The target is a type 11 methyltransferase from Polynucleobacter necessarius, or possibly one domain of it. The binding site combines an exposed strand with the helices and loops around it.

Target sequence: MSFADATQLWNERFDREEFIFGKEPNEYLVDKATQYLKPEYKALCIADGEGRNGVWLAKQGMQVVGFDASDIALAKAKQFAKDNQAKVEYSFSDTDSFNWQKNTYDAVVGIFIQLADPEMRERIFKQTYEMLKPGGICILQGYTPKQLEYKTGGPSLIEHLYTEELS

Starting minibinder, 69 residues: HREREEEVFGLLLRVDEEDEERHVELELEASGDDLEEIKKIVNRMFERLEEANRERRREERERRERERR

Modelled complex:
Amino acid sequence: MSFADATQLWNERFDREEFIFGKEPNEYLVDKATQYLKPEYKALCIADGEGRNGVWLAKQGMQVVGFDASDIALAKAKQFAKDNQAKVEYSFSDTDSFNWQKNTYDAVVGIFIQLADPEMRERIFKQTYEMLKPGGICILQGYTPKQLEYKTGGPSLIEHLYTEELS
Amino acid sequence: HREREEEVFGLLLRVDEEDEERHVELELEASGDDLEEIKKIVNRMFERLEEANRERRREERERRERERR
């Protein structure tokens, strides 16, 4: 999918008055950010959409950069940031055109980013890894393979995948 | 729960660096029947990080060798 195709697709979805993902930050993000992120962190929000997550991070005192392939969503996000006295640097980009600068961010956040394409998600994951500073944190949320029909009533498993071998 | 809910997984990646070696720790939150399939996806992404890190280390070795000449 080209940048222009992504823009058209997402503009059609965001071209409405209501915020299609709401105005509240994602709960997983809030949980992890309160544990691991600090005021003054430089944070990147991948595909921030209408701004619910990027604006919230800025209100927590972080220096936030966000991007989205939808210029309609970004217009809504910029206004939402203004309405909340929050400063977020928004860019009109997709994941391939964004300027991925190595060792730049303390945090990278990607909530409900589209990760269905295996090659795309591997590129995004690698790029995210490379642009984090030492000590940096990436917080991602994606859809499970068994969406919609799966209701978890069981305990969540937190699994620490240690690797000392990335040297 | 009467409403349909989208099922999601959360992944937290922490990068650490010691003695110029970069290390990655992953935390995965998922539940129910999807956990094993999500672990396979995460493990594949981790393999790509290992590949990228090996490339980074090789390039750094070559750079240092050129600088010593």
């Amino acid at each position: 999918m080209s940048f222009a195709d992504a823009t058209q697709l997402w503009n059609e979805r965001f071209d409405r008055e209501e915020f299609i993902f709401g105005k509240e930050p994602n709960e997983y993000l809030v949980d992890k950010a309160t544990q691991y992120l600090k005021p003054e962190y430089k944070a990147l929000c991948i595909a921030d959409g209408e701004g619910r997550n990027g604006v919230w991070l800025a209100k927590q005192g972080m220096q936030v950069v966000g991007f989205d392939a939808s210029d309609i969503a970004l217009a809504k996000a910029k206004q939402f940031a203004k309405d909340n006295q929050a400063k977020v640097e928004y860019s009109f980009s997709d994941t391939d055109s964004f300027n991925w600068q190595k060792n730049t961010y303390d945090a990278v956040v990607g909530i409900f980013i589209q990760l269905a394409d295996p090659e795309m998600r591997e590129r995004i994951f690698k790029q995210t890894y490379e642009m984090l500073k030492p000590g940096g944190i990436c917080i991602l949320q994606g859809y499970t393979p068994k969406q919609l029909e799966y209701k978890t009533g069981g305990p969540s498993l937190i699994e620490h995948l240690y690797t000392e071998e990335l040297s | 729960h009467r409403e349909r809910e989208e099922e999601v997984f959360g992944l937290l990646l922490r990068v650490d660096e010691e003695d110029e070696e970069r290390h990655v720790e992953l935390e995965l939150e998922a539940s129910g029947d999807d956990l094993e399939e999500i672990k396979k996806i995460v493990n594949r992404m981790f393999e790509r990080l290992e590949e990228a890190n090996r490339e980074r280390r090789r390039e750094e070795r070559e750079r240092r060798e050129r600088e010593r000449r």

All structures and binding effects described here are computed, and none has been measured. In the starting model, the binder's first strand pairs with the target strand running from G135 to Y143, while its second strand and its helix meet the surfaces alongside. Each variant is made from the current lead, initially this design, and compared with it.

What does E7D do in the loop before the binder's first strand? It ranks about the same, so the current lead stays. The shorter aspartate keeps the backbone pairing with target T144 and adds backbone hydrogen bonds to T144 and Q147, but gives up packing against T144 and Y150. Binder E6 also loses hold of target Y143. These gains and losses may cancel.

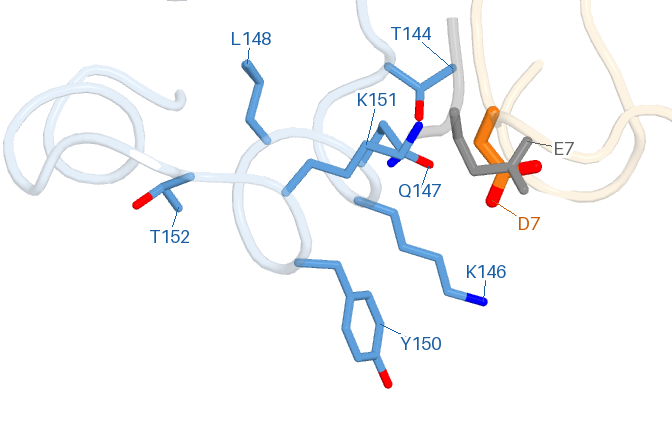
E7D near target T144, Q147 and Y150, with the old side chain gray, the new one orange and target residues blue. The close-ups each come from a single predicted structure, whose polar contacts are dashed; the text follows the consensus of the predictions, so the two can differ.

How does F9D fare in the first strand? It scores far below the current lead and is dropped. The phenylalanine lies against target G142, Y143 and T144, and pairs its backbone with G142. The variant cannot be placed reliably, so its contacts are unknown, but a small charged group is probably a poor substitute for a ring covering this surface.

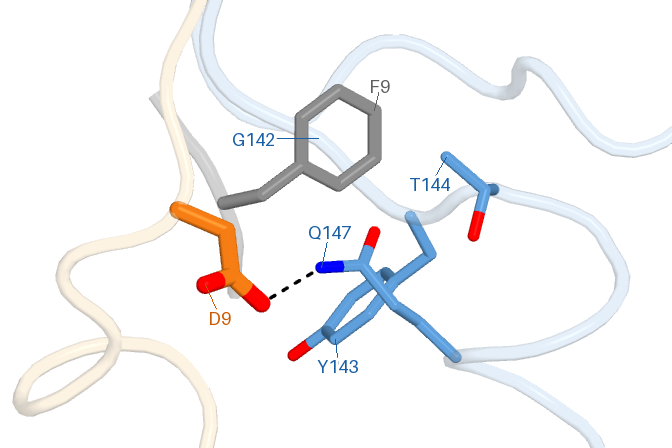
F9D beside target G142, Y143 and T144.

What happens when V15T in the first strand joins E21I and H23Y in the second? The calculation strongly disfavors the combination, and it is set aside. Binder V15 touches target Y129 and L132 and pairs with the backbone of G135 and G136, whereas binder E21 and H23 have no lasting target contact. No dependable model of the new complex emerges. Threonine's hydroxyl may suit that nonpolar contact poorly, though any of the mutations could be responsible.

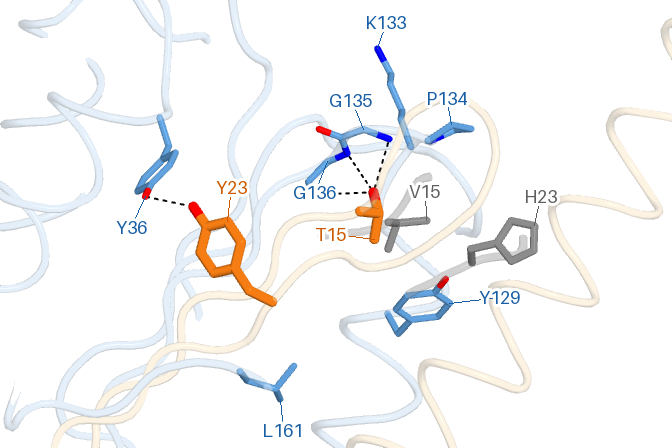
V15T and H23Y, with target residues including Y129, G135 and G136.

What is the effect of L26Y in the second strand? This variant ranks better and becomes the current lead. Neither leucine nor tyrosine contacts the target consistently here, but the binder shifts position. Binder R14, M45 and F46 gain packing against target G135, E122 and F125, respectively, while binder R14, V15 and E29 lose it against target Y36, Y129 and Y28. The benefit seems indirect, perhaps arising because the larger ring changes how the helix is seated.

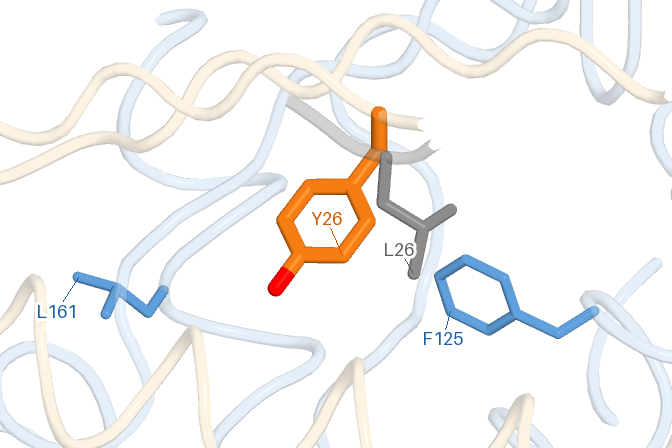
L26Y, shown with target F125 and L161.

How do D16I in the first strand and F46Y and R48Q in the helix work together? They are predicted to diminish binding and are not kept. Binder position 16 loses a faint contact with target G135, and position 46 comes away from target F125, as does binder L49. Glutamine 48 still touches target E122 but cannot replace arginine's salt bridge. Both the uncovered ring and the lost charge pair are plausible costs.

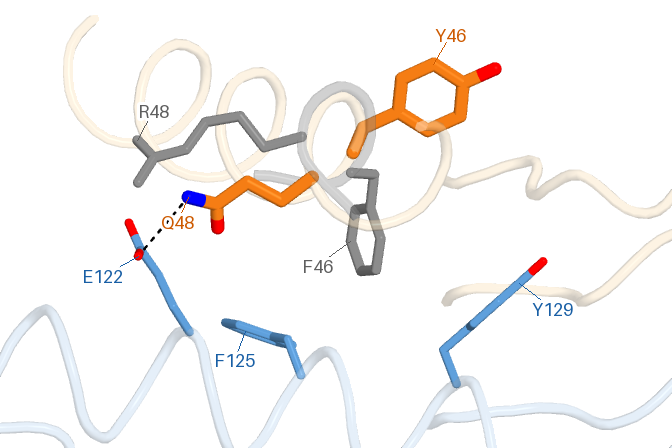
R48Q and F46Y near target E122, F125 and Y129.

What about L11V in the first strand, with I41V and E50G in the helix? The variant ranks far lower, leaving the current lead in place. Valine 11 retains backbone hydrogen bonds to target Y28 and L140 but loses leucine's packing against F125 and L140. Valine 41 meets target R121 and E165, where isoleucine only grazes R121 and P145. Glycine 50 gives up contact with target Y129 and may loosen the helix. A new salt bridge from binder D33 to target K146 evidently does not compensate.

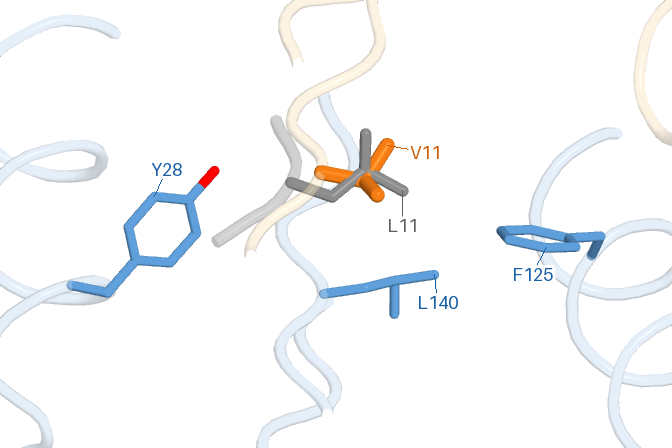
L11V beside target Y28, F125 and L140.

What does L49E do in the helix? It scores below the current lead and is discarded. Leucine rests against target F125, K126 and Y129, and glutamate keeps K126 and Y129 but loses F125. A carboxylate probably fits this aromatic patch poorly, even with a lysine nearby and with new contacts from binder R4 and D33 to target Y150 and K146.

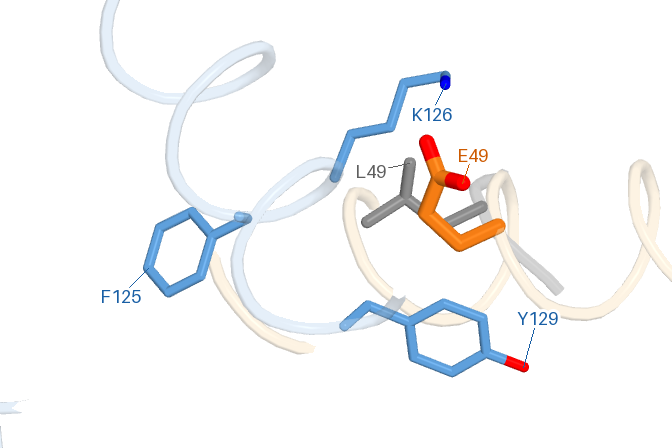
L49E among target F125, K126 and Y129.

How does the design respond to R22S in the second strand? It ranks worse, so arginine stays. Binder R22 hydrogen bonds to target N103 and to the backbone of Y129 and L132. Serine still touches and hydrogen bonds to Y129, but the links to N103 and L132 disappear. It is probably too short to span this group of polar atoms.

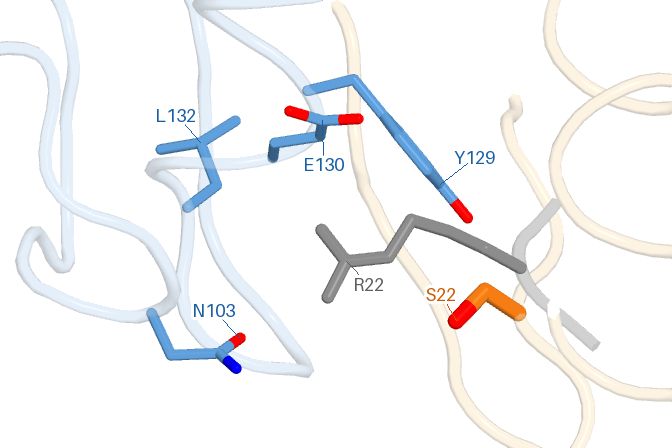
R22S with target N103, Y129, E130 and L132.

What comes of H1S at the binder's N terminus, V15I in the first strand and E51R in the helix? Together they are predicted to boost binding, and all are carried into the current lead. Isoleucine 15 preserves valine's contact with target L132 and its pairing with G135 and G136, and also reaches Y129. Binder positions 1 and 51 make no persistent target contact before or after. The added nonpolar bulk at 15 is the most visible explanation, although no variant isolates it.

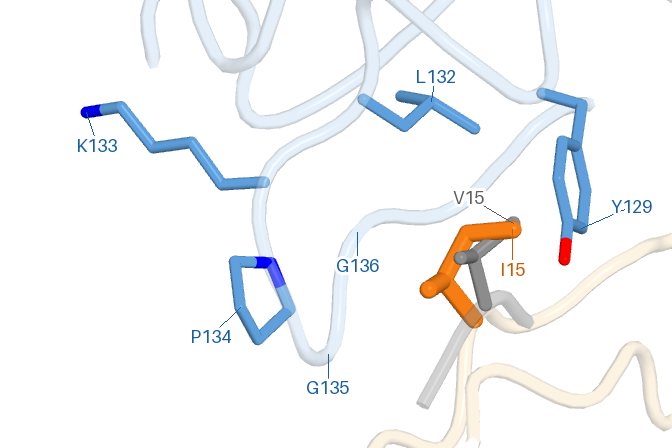
V15I beside target Y129, L132, G135 and G136.

Where does L49F in the helix place the design? It ranks about level with the current lead and is not adopted. Phenylalanine keeps leucine's contacts with target F125, K126 and Y129 and adds E122, while binder F46 and E50 come against target Y129. Elsewhere, binder E6 loses packing with target Y143, and binder E7 a backbone hydrogen bond to target T144. The patch appears to accept a larger nonpolar group without net gain.

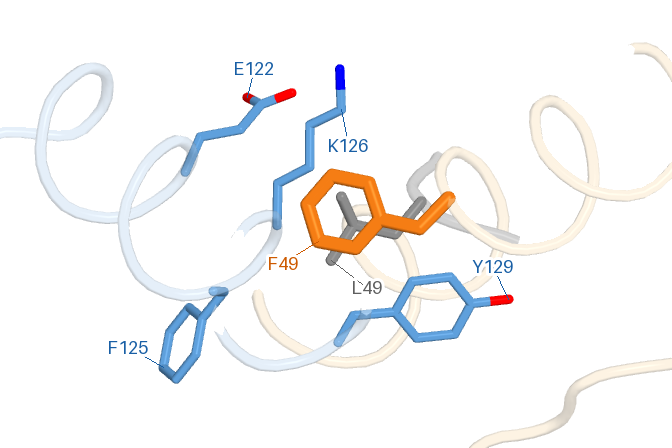
L49F among target E122, F125, K126 and Y129.

What if L13M in the first strand is combined with M45S and N53D in the helix? Predicted binding hardly changes, and the current lead holds. Methionine 13 stays against target C138 but loses F125. Serine 45 still touches target F125, trading methionine's packing against R121 and E122 for a hydrogen bond to E122. Aspartate 53 adds a hydrogen bond to the existing contact with target Y129. The polar gains may offset the lost packing.

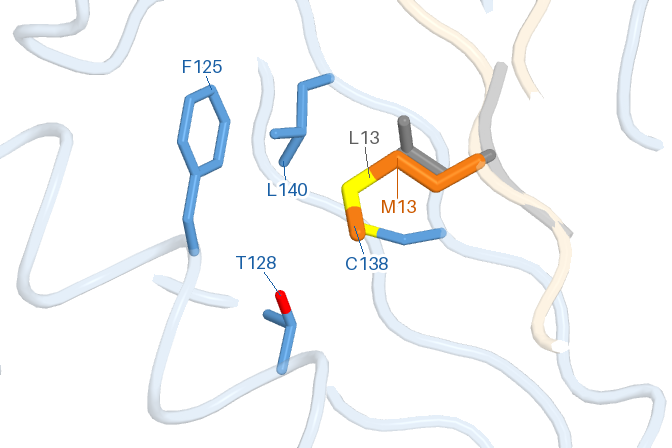
L13M near target F125, C138 and L140.

How does S31F fare in the loop between the second strand and the helix? It ranks far worse and is rejected. Neither side chain has a stable target contact, but the binder moves. Binder E6 leaves target Q147 and binder R22 loses a backbone hydrogen bond to target Y129, while binder N53 gains a hydrogen bond to that tyrosine. These changes do not clearly explain so large a drop; the bulky ring may distort the loop.

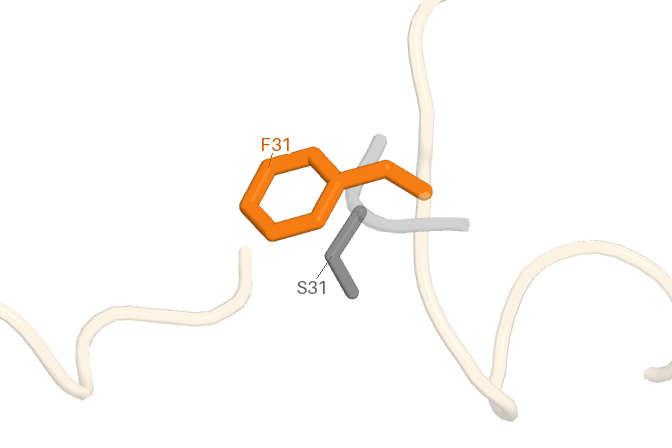
S31F, with no target residue close enough to be drawn.

What do M45S, R48L and R56Y do together in the helix? The ranking is essentially unchanged, so none is retained. Serine 45 again exchanges some packing for a hydrogen bond to target E122, and leucine 48 forfeits the salt bridge to that residue. Tyrosine 56 removes a positive charge near target K102, and binder F46 and E50 gain contact with target Y129. The salt bridge thus seems dispensable here, perhaps because other changes make up for it.

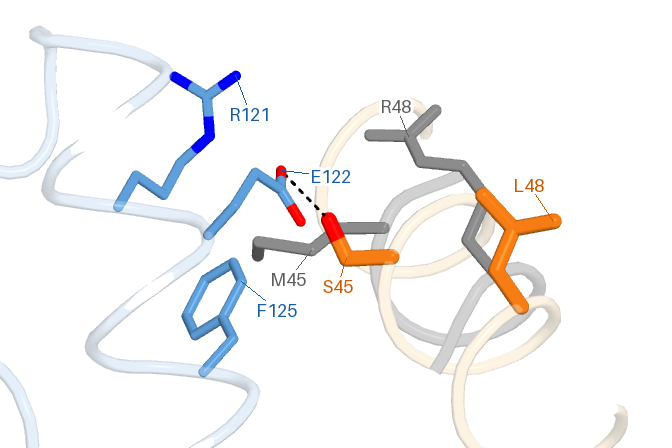
M45S and R48L near target R121, E122 and F125.

How does L11I in the first strand perform alongside E37G and R56K in the helix? This variant is disfavored by the calculation and goes no further. Isoleucine 11 keeps the backbone hydrogen bonds and the contact with target F125 but, like valine, loses packing against L140. Glycine 37 loses target P145 and may destabilize the helix, while lysine 56 no longer sits close to target K102. Leucine's shape may matter at 11, though both variants that replace it also put a glycine in the helix.

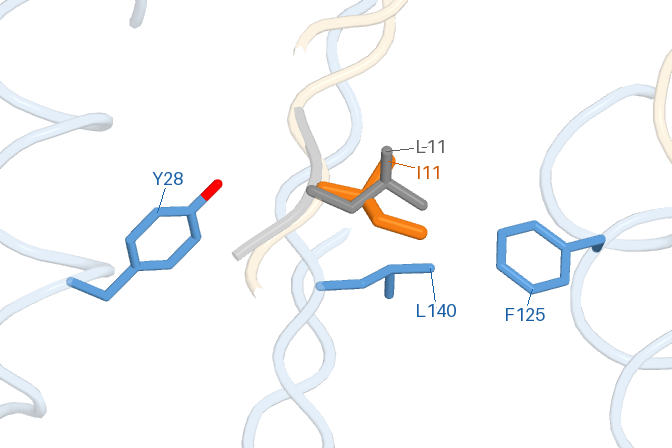
L11I beside target Y28, F125 and L140.

What does the helix mutation N53D do alone? It scores on a par with the current lead, which remains in place. Asparagine and aspartate are similar in shape, and both lie against target Y129. Binder R56 gains a salt bridge to target E130 while binder E7 loses packing against target T144, with no clear net effect.

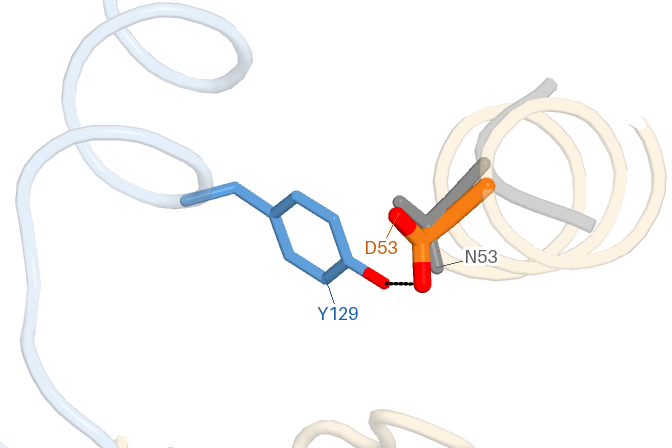
N53D next to target Y129.

What follows from F9L in the first strand, R22K in the second and I41V in the helix? The set is predicted to diminish binding greatly and is dropped. Leucine 9 keeps its backbone pairing and touches target L115 and T144, but lacks the ring's packing against G142 and Y143. Lysine 22 retains arginine's partners and adds the backbone of target E130, while valine 41 again meets target R121 and E165. Binder L13 and D34 lose target F125 and T144, respectively. The missing ring is a plausible cause, but I41V also appears in an earlier large drop, and R22K cannot be excluded.

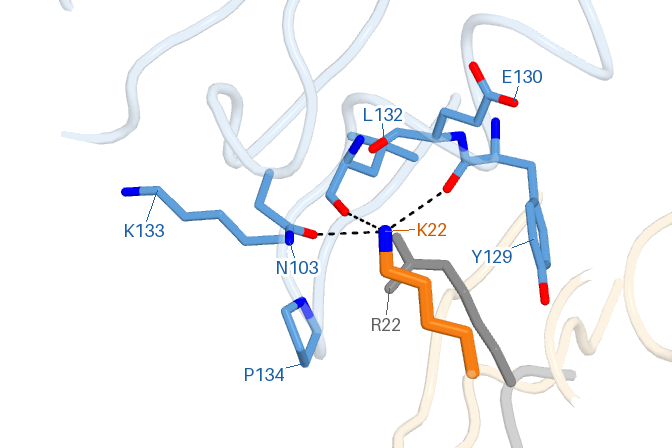
R22K with target N103, Y129, E130 and L132.

How does L13I fare in the first strand? It ranks much the same, and leucine is kept. Both residues nestle against target F125 and C138 and pair with the backbone of C138, suggesting that either branching pattern fits here.

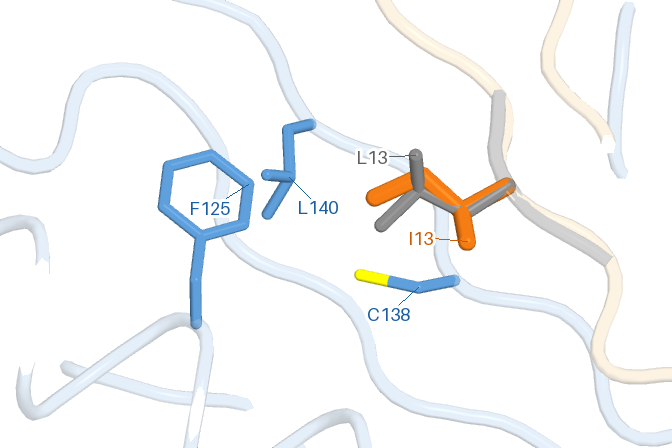
L13I near target F125, C138 and L140.

The best design overall carries H1S, V15I, L26Y and E51R, and it ranks far better than the start, with a confidently predicted interface.

Final sequence: SREREEEVFGLLLRIDEEDEERHVEYELEASGDDLEEIKKIVNRMFERLERANRERRREERERRERERR

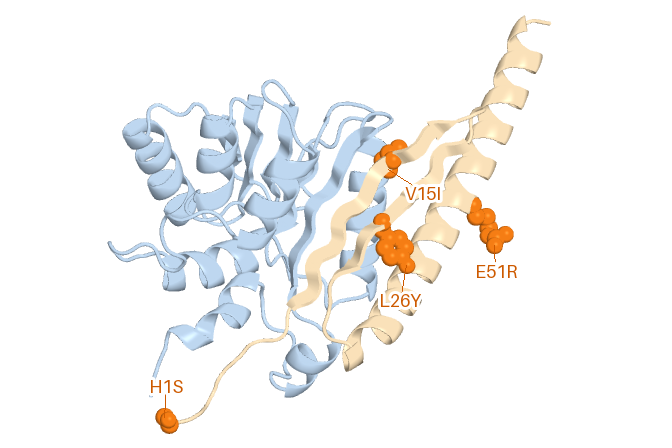
The final complex, with the target pale blue, the binder pale orange and side chains that differ from the start as orange spheres.

For this target, the predictions favor a binder strand that pairs along the target backbone from G135 to T144 and covers the adjoining surface with nonpolar side chains. Phenylalanine is the preferred residue of those tried at binder position 9. Leucine at 11, against target F125 and L140, and isoleucine at 15, against target Y129 and L132, also appear favored, though that evidence comes from combined mutations. Binder position 13 accepts either leucine or isoleucine.

Around this strand, the calculations favor arginine at binder position 22, reaching target N103 and nearby backbone, and leucine or phenylalanine at 49, over target F125 and Y129. Tyrosine at 26 seems to help indirectly, while binder positions 7 and 53 tolerate aspartate. The predictions argue against an acidic residue at 9 or 49, serine at 22 and a bulky ring at 31, and, less certainly, against threonine at 15, valine at 41 and glycine within the helix.